User: The target is the flagellar assembly factor FliW from Bacillota.

Target sequence: MQVKTARFGVLDVDRERLLTFPQGMVGFPHLQRYFFVPVPENNLFVWLQALDDSEIAFLMVDPFIFFPDYDVHLSEADCEFLQLGHPDEATLLTVVTIPPDGVRGMTANLLAPVVINVRKALGRQVILDGSGYRTKHPLFRGVPEPARRCACR

Starting minibinder: MSLEDFREELREAIREKSGERVLYLLEKYAEEFGDEALEVFAEVFKEFVSDSKAEKILEYAEKYIKNGDEEALMFMLANIYYALNKVPQ

All structures and binding outcomes here are computed, not measured.

Binder Tyr81 rests against target Phe66 and Phe140 and hydrogen-bonds to the Arg141 backbone. What happens to predicted affinity with Tyr81→Leu?

Expert: Predicted affinity falls sharply. Leucine still meets both phenylalanines, but the backbone bond disappears, and binder Glu20 leaves target Gly142. Losing these links to the target loop probably contributes.

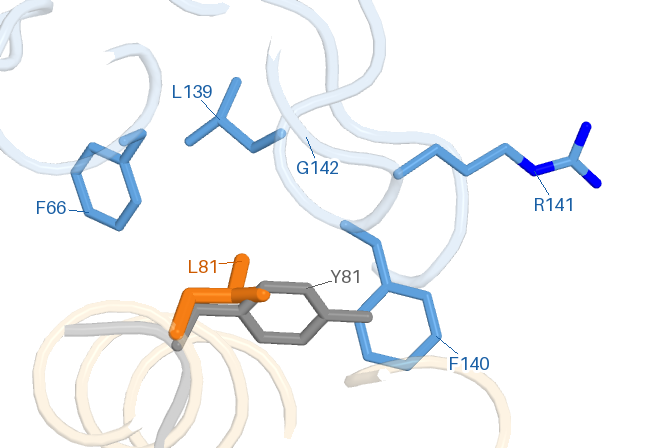
Tyr81→Leu beside target Phe66, Phe140 and Arg141, with the old side chain gray, the new one orange and target residues blue. In every panel, a dashed line is a polar contact in that particular model; the text counts only contacts that most of the models share.

User: Binder Glu70 only grazes target Val103. Is Glu70→Phe predicted to make the binder stickier?

Expert: No, it is predicted to be far less sticky than the starting design. No reliable bound arrangement emerges, so contacts cannot explain the loss.

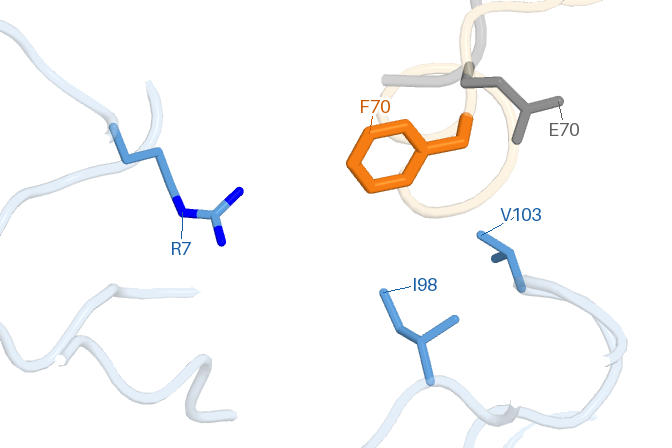
Glu70→Phe near target Ile98 and Val103.

User: Does Tyr81→His, replacing the binder's contact with target Phe66, Phe140 and Arg141, weaken or strengthen the modelled grip?

Expert: It weakens the modelled grip. Histidine retains only Phe66, suggesting that its smaller ring cannot bridge to Phe140 and Arg141, and nothing compensates.

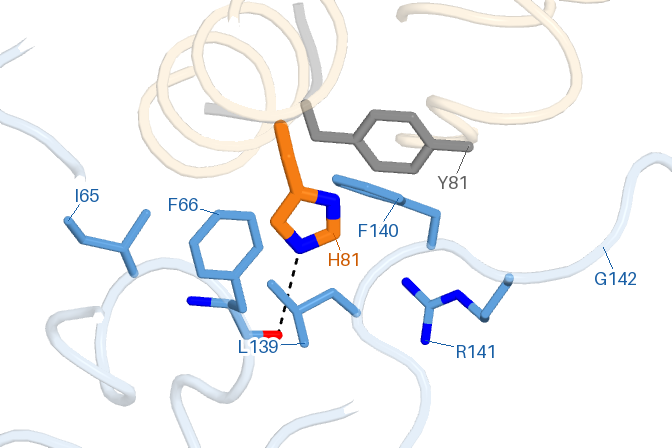
Tyr81→His with target Phe66, Phe140 and Arg141.

User: Binder Tyr82 lies against target Leu44 and Ile65. Is the Tyr82→Phe mutant predicted to be a weaker or stronger partner?

Expert: Apparently neither, by the prediction. Phenylalanine keeps both contacts, and binder Asn79 gains a hydrogen bond to target Asn42. The hydroxyl seems dispensable, but the starting sequence remains the best design so far.

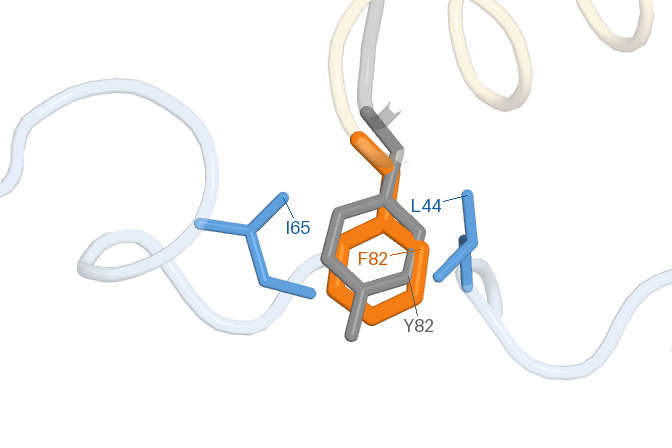
Tyr82→Phe beside target Leu44 and Ile65.

User: Binder Leu73 touches target Val103. What happens to predicted affinity with Leu73→Trp?

Expert: Predicted affinity falls steeply, and the binder cannot be placed with confidence. The bulky indole may not fit where leucine does.

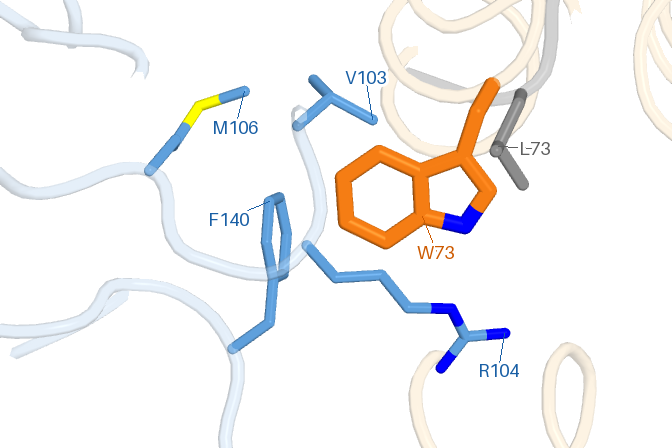
Leu73→Trp among target Val103, Arg104, Met106 and Phe140.

User: Is Glu70→Leu, at the binder's glancing contact with target Val103, expected to make it stickier?

Expert: No, it is expected to be less sticky. Leucine still only brushes Val103, so the added hydrophobic surface seems to buy little. Binder Glu20 picks up target Val143, but binder Tyr81 loses its bond to the target's Arg141 backbone.

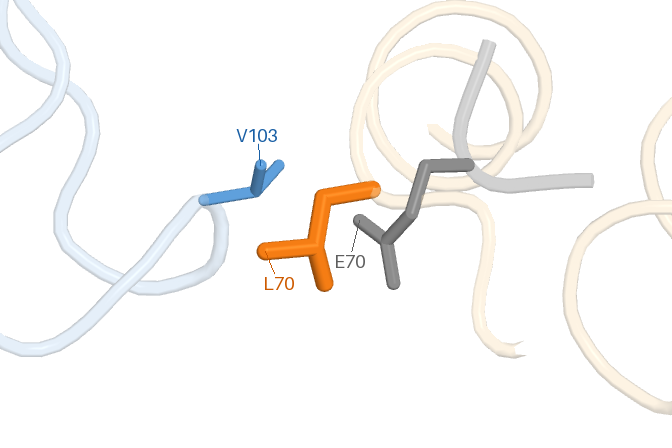
Glu70→Leu next to target Val103.

User: Binder Leu77 sits against target Phe140. Does Leu77→Glu weaken or strengthen the predicted grip?

Expert: It greatly weakens the predicted grip, leaving no dependable model of the complex. Burying a carboxylate against a phenylalanine is probably costly, because the ring cannot replace the water that the charge gives up.

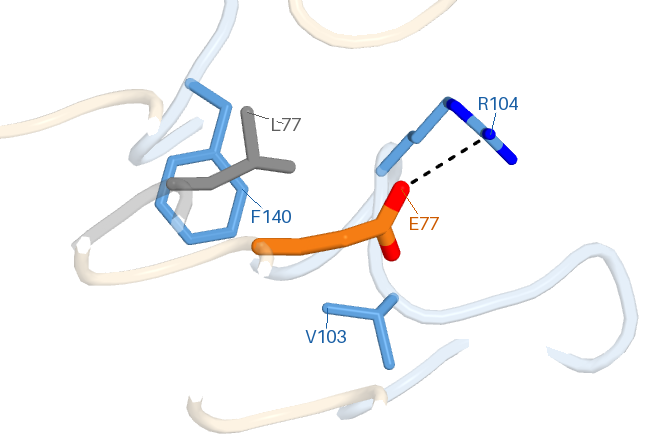
Leu77→Glu near target Val103, Arg104 and Phe140.

User: Tyr81→Asn replaces the binder side chain that meets target Phe66, Phe140 and Arg141. Is this mutant a weaker or stronger partner in the predictions?

Expert: Stronger, the predictions indicate, and it becomes the best design so far. The binder shifts, and Asn81 lies against target Ile65. Binder Glu20 leaves target Gly142 and settles against Arg141, forming a salt bridge and a backbone hydrogen bond, while binder Asn85 loses its bond to the Ile65 backbone. The small residue may allow Glu20 to take over the hold on Arg141, a compensation absent with leucine or histidine.

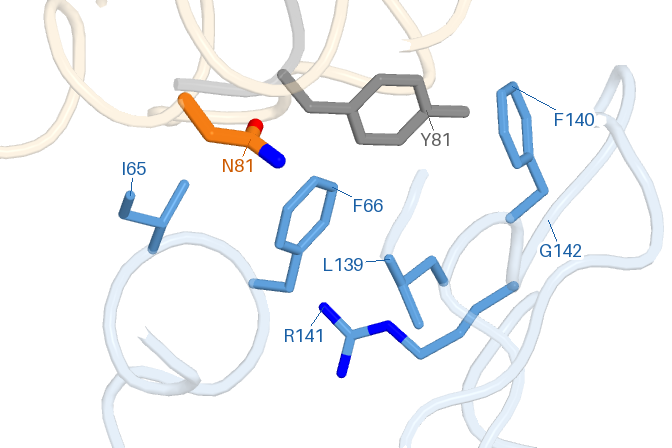
Tyr81→Asn with target Ile65, Phe66, Phe140 and Arg141.

User: With Asn81 carried forward, binder Leu73 touches target Val103, Arg104 and Phe140. Is Leu73→Met predicted to make the binder stickier?

Expert: No, it is predicted to be much less sticky. Methionine reaches the same residues, but binder Glu20 loses its salt bridge to target Arg141. Given the tryptophan result too, leucine's shape seems to matter beyond its hydrophobicity.

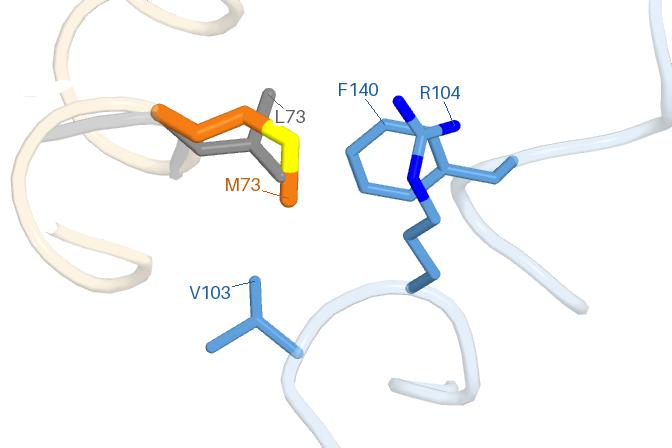
Leu73→Met beside target Val103, Arg104 and Phe140.

User: Binder Phe75 nestles against target Val39, Asn42 and Phe45. Does Phe75→Leu weaken or strengthen the computed grip?

Expert: It weakens the computed grip severely, and the binder's placement becomes uncertain. Leucine may be unable to cover this loop surface as the broad, flat ring does.

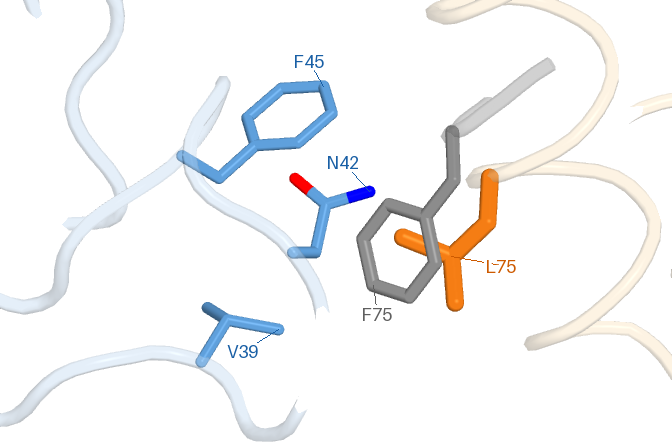
Phe75→Leu near target Val39, Asn42 and Phe45.

User: In the best design so far, binder Glu70 leans on target Val103 and hydrogen-bonds to its backbone. Is the Glu70→Pro mutant predicted to be a weaker or stronger partner?

Expert: Far weaker, by the prediction, with no trustworthy bound structure. Proline cannot reproduce glutamate's side-chain hydrogen bonding and may disturb the binder's fifth helix. The losses with phenylalanine and leucine also fit a preference for a polar residue here.

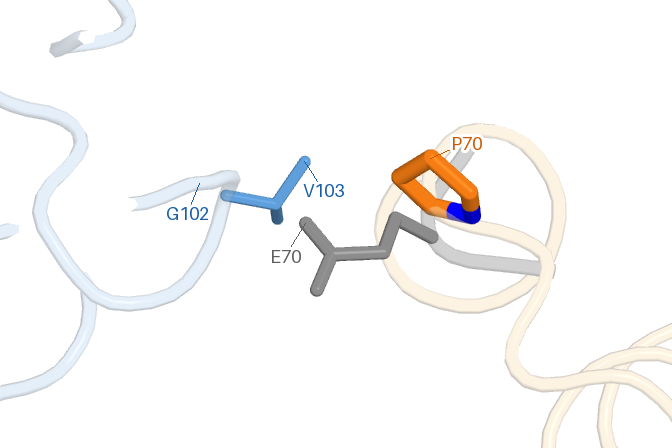
Glu70→Pro overlaid on the earlier design's pose, beside target Gly102 and Val103.

User: Binder Tyr82 still contacts target Leu44 and Ile65. Is the Tyr82→Met mutant expected to be a weaker or stronger partner?

Expert: Weaker, it appears from the model. Methionine keeps both neighbours, but binder Glu20 loses its hydrogen bond to the target's Arg141 backbone. Since phenylalanine is tolerated in the starting design, an aromatic ring may seat the helix better than a flexible chain.

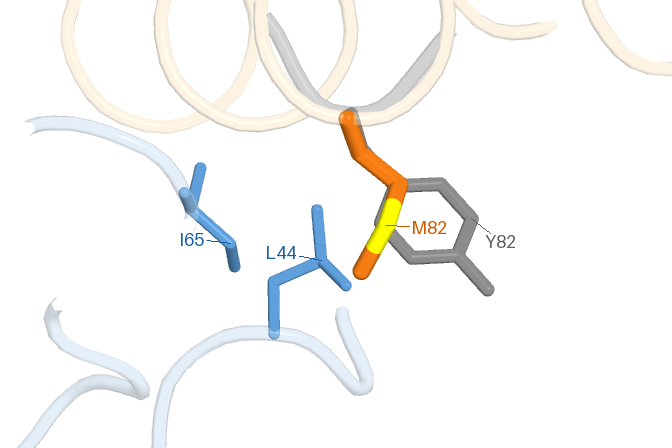
Tyr82→Met with target Leu44 and Ile65.

User: Binder Leu77 now meets target Phe66 and Phe140. What happens to predicted affinity with Leu77→Tyr?

Expert: Predicted affinity rises sharply, making this the best design so far. Tyrosine keeps both phenylalanines, reaches target Leu139 and hydrogen-bonds to its backbone. Binder Asn79 also gains a hydrogen bond to target Asn42. Unlike glutamate, tyrosine offers a large ring with an uncharged polar tip, which probably suits a hydrophobic patch edged by accessible backbone.

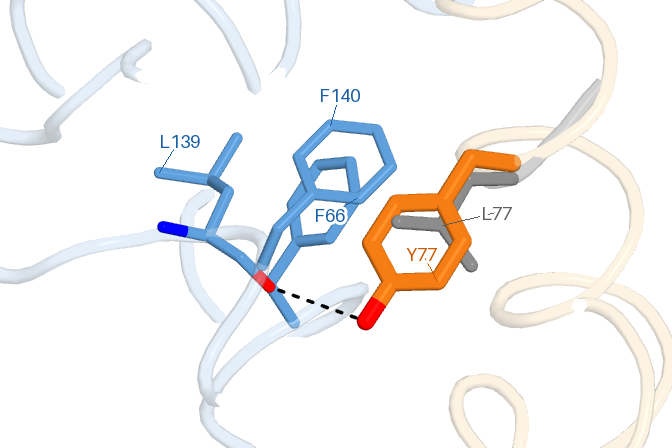
Leu77→Tyr among target Phe66, Leu139 and Phe140.

User: With Tyr77 and Asn81 retained, binder Glu16 forms a salt bridge with target Arg148. Is Glu16→Met expected to make the binder stickier?

Expert: No, predicted binding is about unchanged, so Glu16 stays. Methionine finds no lasting target contact, suggesting that this salt bridge from the first helix adds little.

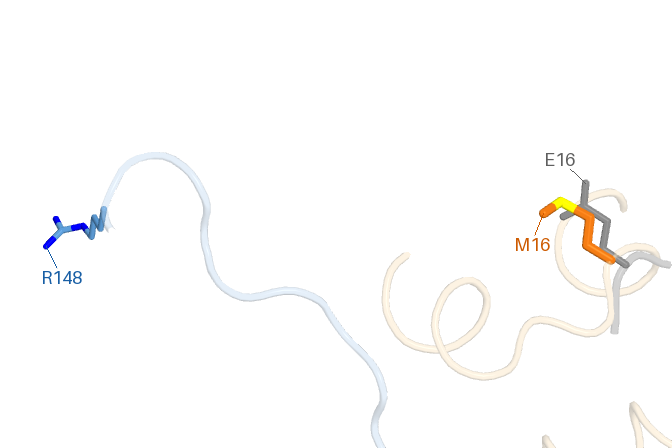
Glu16→Met near target Arg148.

User: Binder Glu27 forms a salt bridge with target Arg104. Does Glu27→Trp weaken or strengthen the modelled grip?

Expert: It weakens the modelled grip. Tryptophan trades the salt bridge for contact with target Pro146, and binder Asn79 loses its bond to target Asn42. The new nonpolar contact apparently cannot repay those losses.

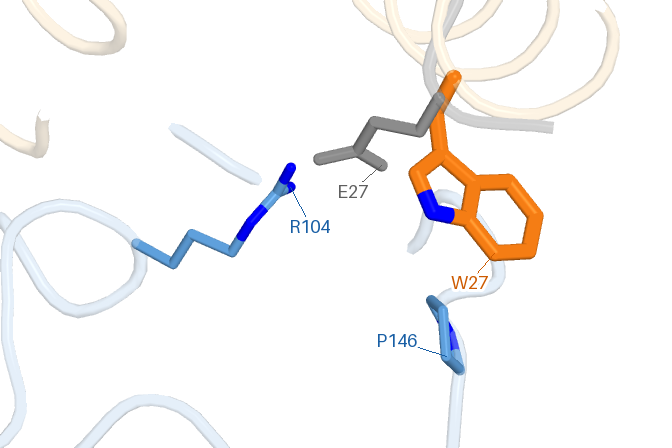
Glu27→Trp with target Arg104 and Pro146.

User: Which design is best overall, and what does this target want from a binder?

Expert: The best is Leu77→Tyr/Tyr81→Asn, with a confidently modelled interface and far better predicted binding than the start.

Final sequence: MSLEDFREELREAIREKSGERVLYLLEKYAEEFGDEALEVFAEVFKEFVSDSKAEKILEYAEKYIKNGDEEALMFMYANINYALNKVPQ

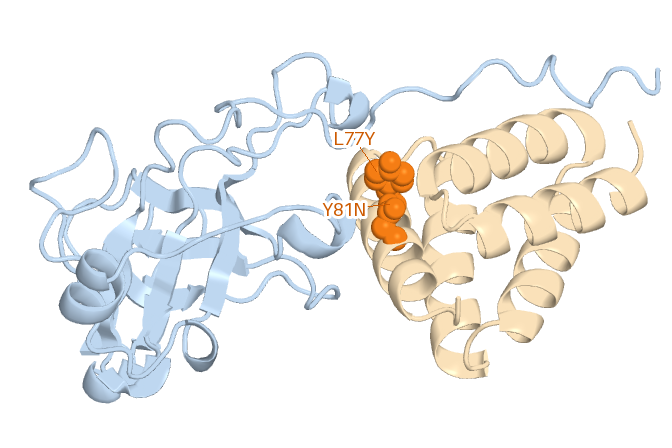
The final complex, with the target pale blue, the binder pale orange and the Leu77→Tyr/Tyr81→Asn side chains as orange spheres.

The predictions favor an interface carried by the binder's fifth helix, with closely fitted hydrophobic side chains. They prefer tyrosine at 77 against target Phe66, Leu139 and Phe140, leucine at 73 against Val103, phenylalanine at 75 against Val39 and Phe45, and an aromatic ring at 82 over Leu44 and Ile65. Binder Met74 and Ala78 also cover target Phe45, though no mutant tests them.

Around this core, they favor polar binder residues: a small asparagine at 81, Glu70 bonding to the target's Val103 backbone, and Glu20 and Glu27 from the second helix pairing with target Arg141 and Arg104, respectively. Binder position 16 appears more forgiving.

They argue against a negative charge at binder position 77, tryptophan or methionine at 73, leucine or histidine at 81, removing the rings at 75 or 82, and nonpolar replacements for Glu27 or Glu70.